The target is a bacteriocin immunity protein from Streptococcus, or possibly one domain of it. The site spans a pair of helices, the loop joining them and the C-terminal tail, and mixes hydrophobic side chains with charged ones.

Target sequence: MEKQSQLQILIHSLYNNKEISLTEDFRKQLLETAKQFSSSNEDLLAVRLSFAVSKELLSFKGEPPTELLDLAKFVQKKEAKYKQGIVWSGIFKI

Starting minibinder, 66 residues: NNFLDAYGDSAERRERARAILRRIIRRTLRERGITLSRSRLWTIRFAVLRSADSPEEMRAIVERLL

Here is the predicted structure of the unmutated complex.
């Protein structure tokens, strides 16, 4: 049995899909995240991707690719589990 | 004895932001006479809440997307 995490599976599915046109910045962030799988907590890595996933979702004029939506839902689930104010701190600066 | 302050402020800001965004989306859909799929609405709510720095930016992003 592979010891890949769900985040790892989602990132590989998204990154390796030739039919999905991702921005260069986002592709770089996916790659940087993948480099850290063995050294960092999956929940933390998912939360770090939240801003990047949001920006990439906003770049699509219509329905985003299913793989990107799946990653976003995973990120949302991890954010809720962490309950960190940092995830939401960019909405309104105080 | 301020543990409510540390967490409550963040929760209140998030709830206020959600309410503002919901109002902006509803108003924009009404003004333009359009409807969106549940997937598209989910996407907008998820992404705008994490990307916008102010209610003004929320409105600008939503108006650009719709």
């Amino acid at each position: 049995m592979e010891k890949q995490s769900q985040l790892q599976i989602l990132i590989h599915s998204l990154y390796n899909n030739k039919e999905i046109s991702l921005t260069e910045d986002f592709r770089k962030q996916l790659l940087e995240t993948a480099k850290q799988f063995s050294s960092s907590n999956e929940d933390l890595l998912a939360v770090r991707l939240s801003f990047a996933v949001s920006k990439e979702l906003l770049s699509f004029k219509g329905e985003p690719p299913t793989e990107l939506l799946d990653l976003a839902k995973f990120v949302q689930k991890k954010e809720a589990k962490y309950k960190q104010g940092i995830v939401w701190s960019g909405i309104f600066k105080i | 004895n301020n543990f409510l302050d540390a967490y409550g402020d963040s929760a209140e800001r998030r709830e206020r932001a959600r309410a503002i965004l919901r109002r902006i989306i509803r108003r924009t859909l009404r003004e333009r006479g359009i409807t969106l799929s549940r997937s598209r609405l989910w996407t907008i709510r998820f992404a705008v809440l994490r990307s916008a720095d102010s209610p003004e930016e929320m409105r600008a992003i939503v108006e650009r997307l719709l």

Nothing here is measured: the structures are predictions, and every statement about binding is inferred from them.

In the starting model, the binder's second helix lies along target Ser54, Leu57, Leu58, Ala72 and Gln76. Its first helix meets Trp88 and Phe92 in the target's tail, and its third reaches both the tail and target Leu58. Each variant is compared with the parent sequence, meaning the best design up to that point.

The first variant, p.Ser37Arg, is expected to be a weaker binder. Binder Ser37 sits in the loop just before the second helix and hydrogen-bonds to target Glu63, whereas the arginine variant cannot be placed on the target with confidence. Arginine complements the glutamate's charge, but a short hydroxyl side chain may suit the geometry better.

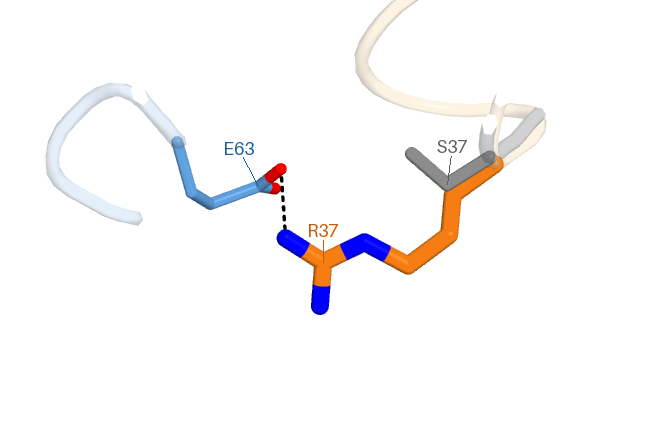
Close-up of p.Ser37Arg, with the old side chain in gray, the new one in orange and target Glu63 in blue. The close-ups each come from a single predicted structure, whose polar contacts are dashed; some don't hold up in repeat predictions, and the text doesn't count them.

In the second helix, p.Arg40Thr is predicted to be very harmful. Binder Arg40 hydrogen-bonds to the backbone of target Lys61 and Gly62 and rests against that lysine. With threonine, no reliable complex emerges, plausibly because it is too short to reach this loop and lacks a positive charge to attract backbone carbonyls.

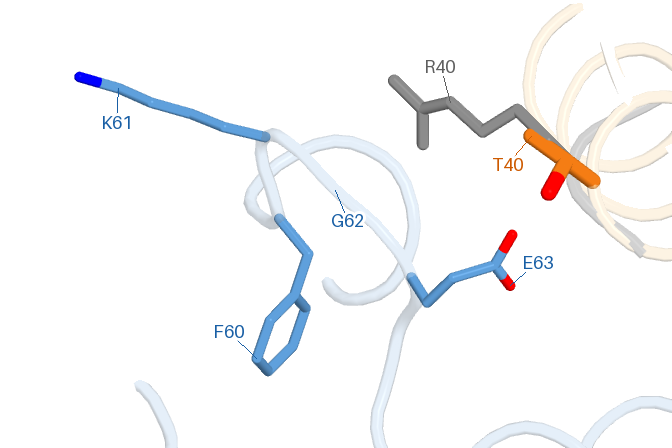
The p.Arg40Thr variant laid onto the parent's pose, with target Phe60, Lys61, Gly62 and Glu63.

A weaker binder is expected from p.Ala52Ile, in the loop after the second helix. Binder Ala52 only grazes target Ile91, and the variant's placement is uncertain. So faint a contact explains little, though a bulky, branched side chain may fit this turn poorly.

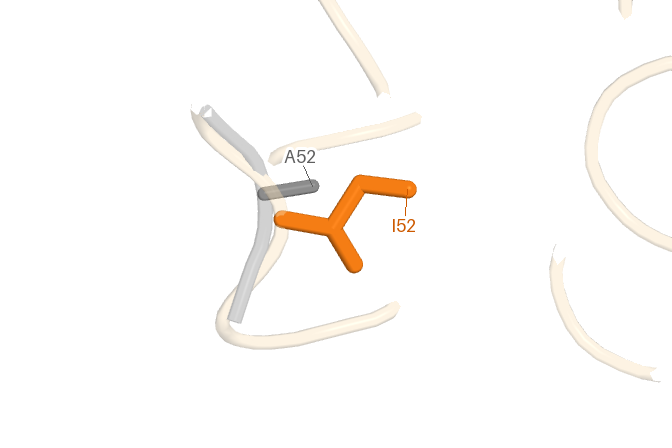
Close-up of p.Ala52Ile, with no target residue near enough to draw.

With p.Leu65Val, in the third helix, the design is expected to be a much stronger binder, and it becomes the parent sequence. Leucine brushes target Leu58, while valine lightly touches both Leu58 and Lys61. Elsewhere, binder Ala47 gains packing against target Leu57, binder Phe46 loses target Val53, and binder Arg50 loses its hydrogen bond to target Ser50. The shorter side chain may let the helices settle differently, but these contacts do not explain so large an effect.

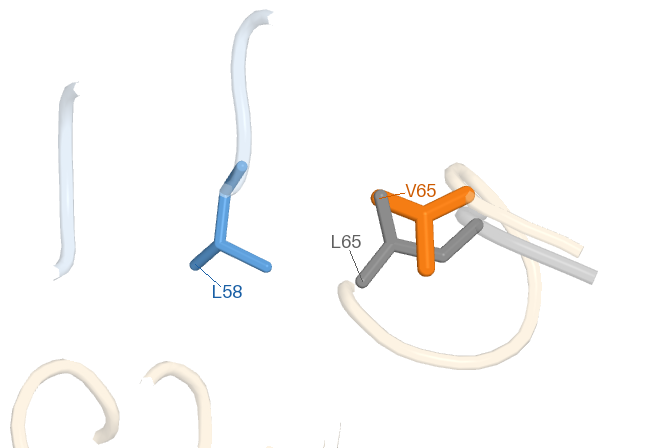
The p.Leu65Val substitution beside target Leu58.

Midway along the second helix, p.Phe46Glu is predicted to be severely harmful. Binder Phe46 lies against target Leu57, Ala72 and Gln76, and the glutamate variant has no dependable binding mode. The likely cost is twofold: the ring's packing disappears, and a carboxylate would have to shed water to occupy a largely nonpolar spot.

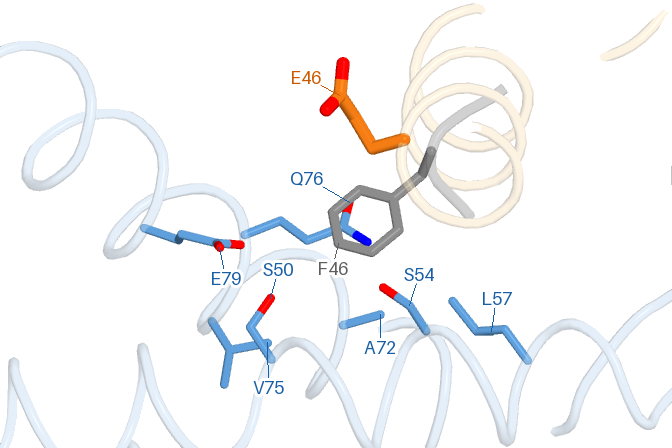
The p.Phe46Glu substitution among target residues including Leu57, Ala72, Gln76 and Glu79.

One turn further on, p.Leu49Lys is expected to give a much weaker binder. In the parent sequence, binder Leu49 just reaches target Ile91. Lysine instead skims target Trp88, and binder Arg50 regains its hydrogen bond to target Ser50. These small changes hardly account for the result, although a charge beside the hydrophobic tail, and next to the binder's own Arg50, may be unfavorable.

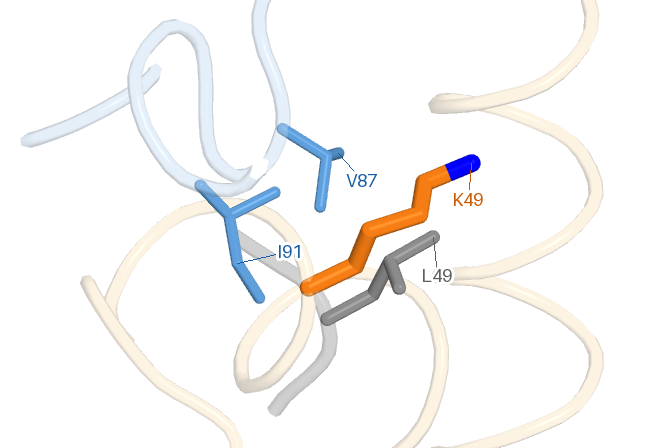
Close-up of p.Leu49Lys with target Val87 and Ile91.

The substitution p.Phe46Trp is predicted to be harmful. Tryptophan keeps target Leu57 and Gln76, gives up Ala72 and spreads onto Ser50, Val53 and Ser54. The binder shifts: its Arg14 and Arg50 come away from target Trp88 and its Ala47 from target Leu57, though Arg50 hydrogen-bonds to target Ser50. The larger ring seems to gain local contact at the expense of the wider fit.

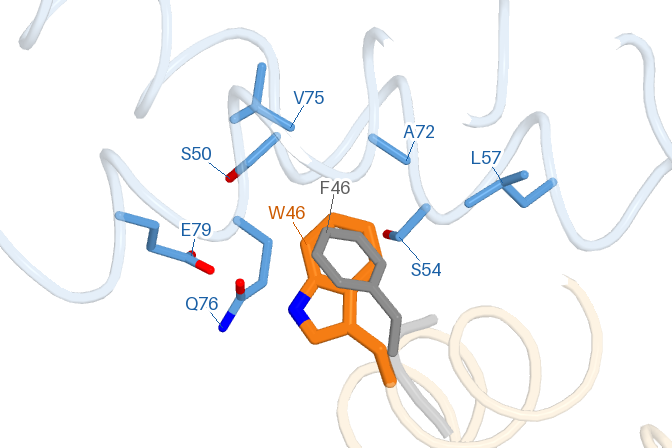
The p.Phe46Trp substitution with target residues including Ser50, Ser54, Leu57 and Gln76.

For p.Thr43Lys, the expectation is a far weaker binder. Binder Thr43, on the second helix, sits against target Leu57, and with lysine the model finds no convincing arrangement of the two proteins. There is probably too little room for a long, charged side chain where the helices approach so closely.

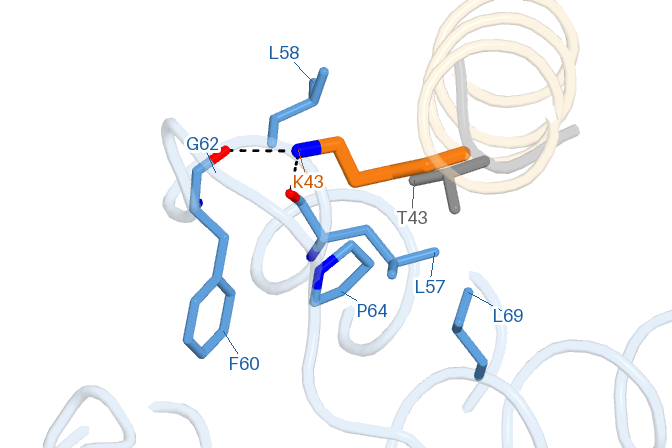
Close-up of p.Thr43Lys amid target residues including Leu57, Pro64 and Leu69.

At the end of the second helix, p.Ser51Ile is predicted to be helpful and is carried forward. Serine makes only glancing contact with target Phe51, Ser54, Lys55 and Leu58, whereas isoleucine packs against the first three. A hydrophobic side chain suits an aromatic ring and the aliphatic stem of a lysine. That apparently outweighs the packing lost by binder Trp42, Ala47 and Pro55 against target Gln76, Leu57 and Phe92, respectively.

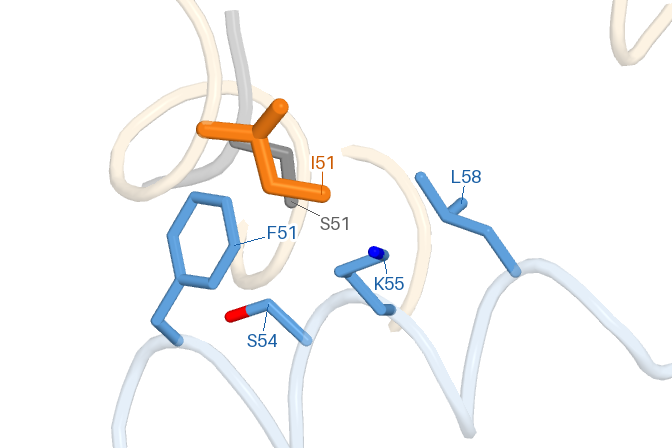
The p.Ser51Ile substitution with target Phe51, Ser54, Lys55 and Leu58.

The p.Phe46Leu variant is expected to be a much weaker binder. Of the ring's target partners, Leu57, Ala72 and Gln76, leucine retains only Gln76. The binder moves, its Trp42 leaving target Leu69, while its Arg50 meets target Phe51 and Ser54 and its Ile61 meets target Leu58. Hydrophobicity alone appears insufficient here without the reach and flat face of the ring.

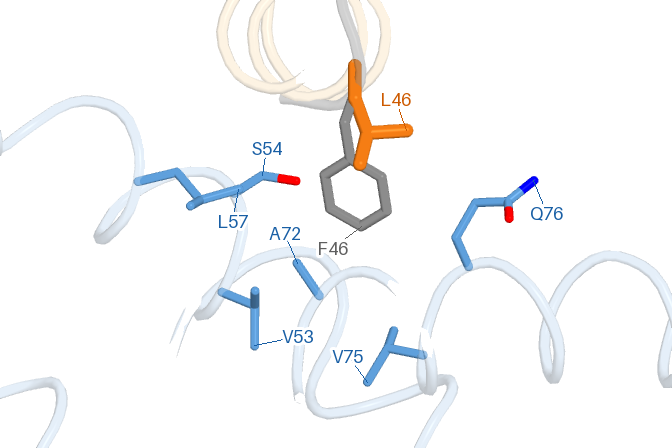
Close-up of p.Phe46Leu with target residues including Leu57, Ala72, Val75 and Gln76.

In the loop before the third helix, p.Asp53Gly is predicted to be harmless but no improvement, so aspartate stays. Binder Asp53 has marginal contact with target Gly90 and Lys93, while glycine has no consistent partner and the pose shifts. This suggests that the aspartate contributes little in this parent sequence.

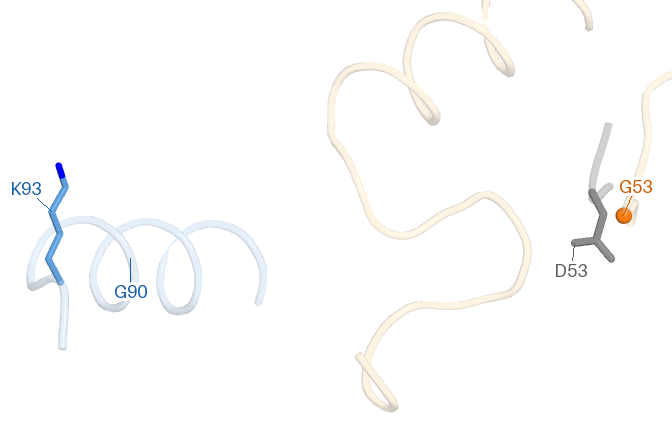
The p.Asp53Gly substitution near target Gly90 and Lys93.

A stronger binder is expected from p.Thr43Ala, which joins the parent sequence. Binder Thr43 now contacts target Leu57 and Pro64, and alanine keeps only Leu57, so added contact is not the explanation. Alanine favors a helix more than threonine does and has no hydroxyl to bury. Together with the lysine result, this points to a snug position suited to a small nonpolar residue.

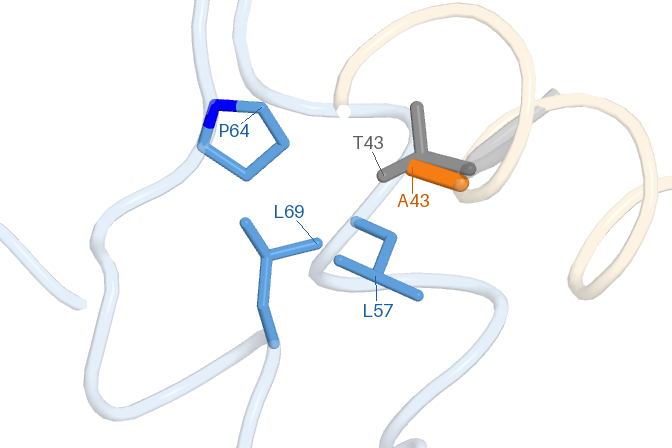
Close-up of p.Thr43Ala with target Leu57, Pro64 and Leu69.

In the first helix, p.Tyr7Arg leaves predicted binding about the same and is not kept. Although binder Tyr7 leans on target Lys83 in the starting model, it has no persistent contact by now, and arginine makes none either.

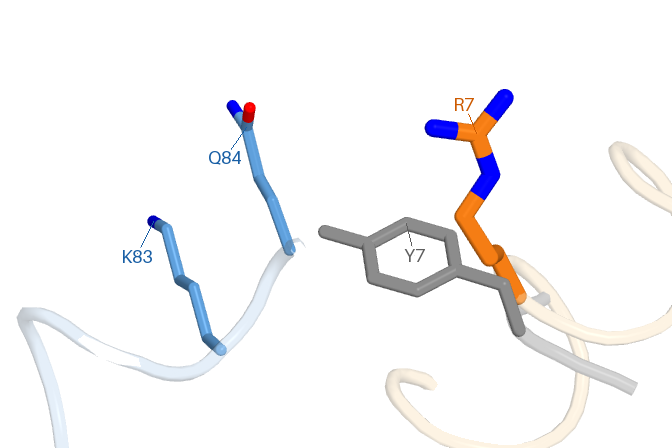
The p.Tyr7Arg substitution with target Lys83 and Gln84.

Repeated in the parent sequence carrying Ala43, p.Phe46Leu is again predicted to be very harmful. The ring here contacts target Leu57, Ala72, Val75 and Gln76, and leucine holds only the last. Binder Leu49 and Arg50 also lose target Trp88, with Arg50 gaining target Ser54. The same outcome in both backgrounds strengthens the case that this pocket selects for shape.

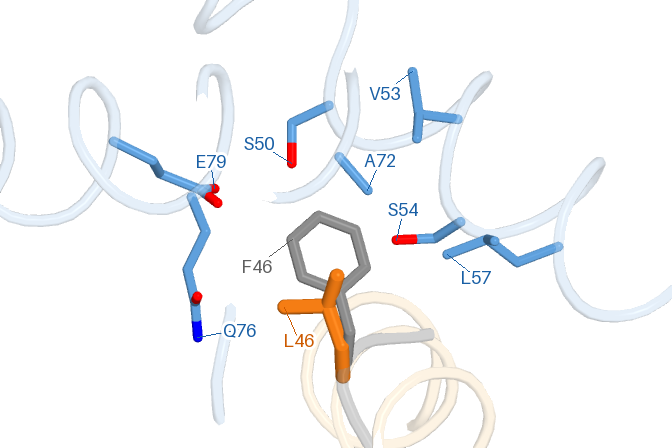
Close-up of p.Phe46Leu with target residues including Ser54, Leu57, Ala72 and Gln76.

The substitution p.Tyr7Phe is predicted to be neutral, and tyrosine remains. Neither ring engages the target steadily, which is consistent with a peripheral position where the hydroxyl matters little.

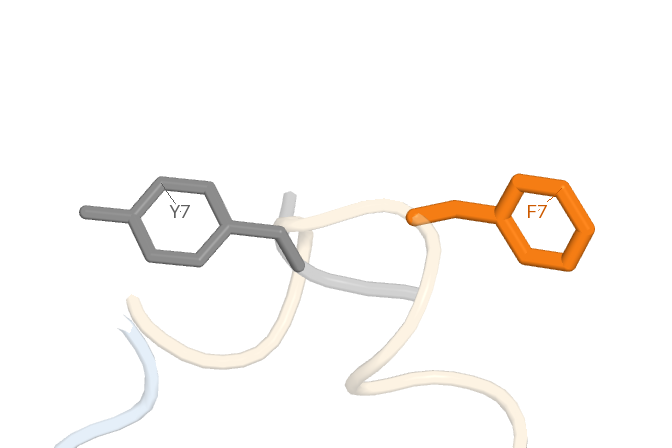
The p.Tyr7Phe substitution, with the old binder laid onto the new pose and no target residue close enough to draw.

With p.Ile51Val, expected binding is essentially unchanged, and the parent sequence keeps isoleucine. Valine retains target Ser54 and Lys55 and trades Phe51 for Leu58, while binder Ala47 and Ile61 pick up target Leu57 and Leu58, respectively. Either branched hydrophobic residue seems able to cover this patch.

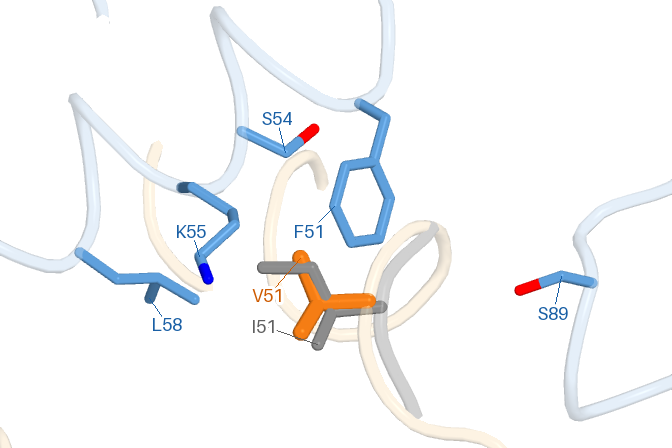
Close-up of p.Ile51Val with target Phe51, Ser54, Lys55, Leu58 and Ser89.

The p.Arg40Lys substitution is predicted to be harmless, without a gain that would carry it forward. Binder Arg40 now hydrogen-bonds to the backbone of target Phe60 and Gly62 and lies against Gly62. Lysine reproduces all of this and adds target Pro64. Set beside threonine, it suggests that length and a positively charged donor are what count.

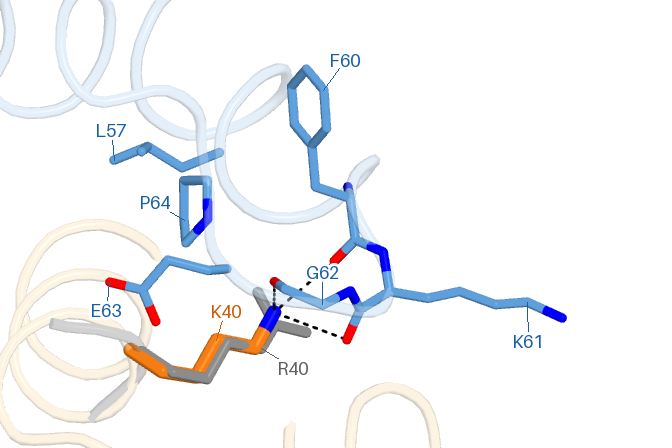
The p.Arg40Lys substitution with target residues including Phe60, Gly62 and Pro64.

Back in the first helix, p.Arg13Lys makes no appreciable difference to predicted binding and is not adopted. Arginine brushes target Phe92 and Ile94, and lysine only Phe92, so little appears to depend on the exchange.

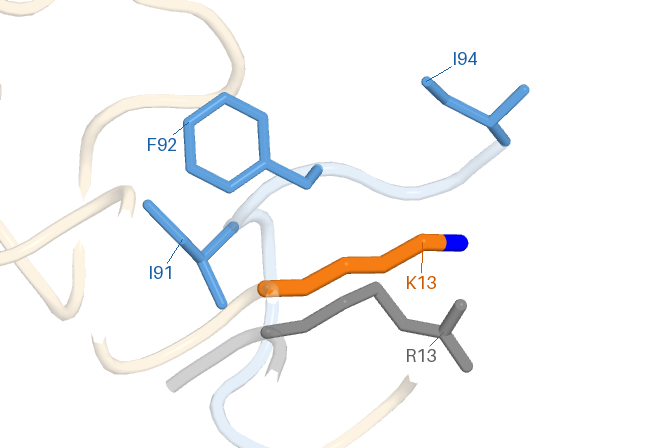
Close-up of p.Arg13Lys with target Ile91, Phe92 and Ile94.

The best design overall combines p.Leu65Val, p.Ser51Ile and p.Thr43Ala. Its interface is modelled with confidence, and it is expected to be a much stronger binder than the starting design.

Final sequence: NNFLDAYGDSAERRERARAILRRIIRRTLRERGITLSRSRLWAIRFAVLRIADSPEEMRAIVERVL

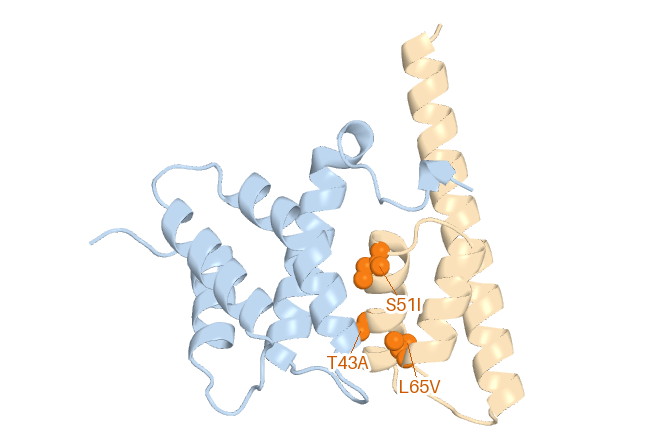
The whole final complex, with the target in pale blue, the binder in pale orange and the side chains that differ from the start as orange spheres.

Against this target, the predictions favor an interface carried by the binder's second helix, with Phe46 seated among target Leu57, Ala72, Val75 and Gln76. Around it, they favor a small residue at binder position 43, isoleucine or valine at 51, and arginine or lysine at 40 to reach the target's loop backbone. They also prefer serine to arginine at 37, facing target Glu63, and valine to leucine at 65, beside target Leu58. In the final model, binder Trp42 covers target Leu69, Ala72 and Lys73, and binder Arg50 forms a salt bridge with target Glu79, but neither is tested by substitution. Binder positions 7, 13 and 53 tolerate the changes tried. The predictions argue against a larger, aliphatic or charged replacement for Phe46, lysine at 43 or 49, a short side chain at 40 and a bulky one at 52.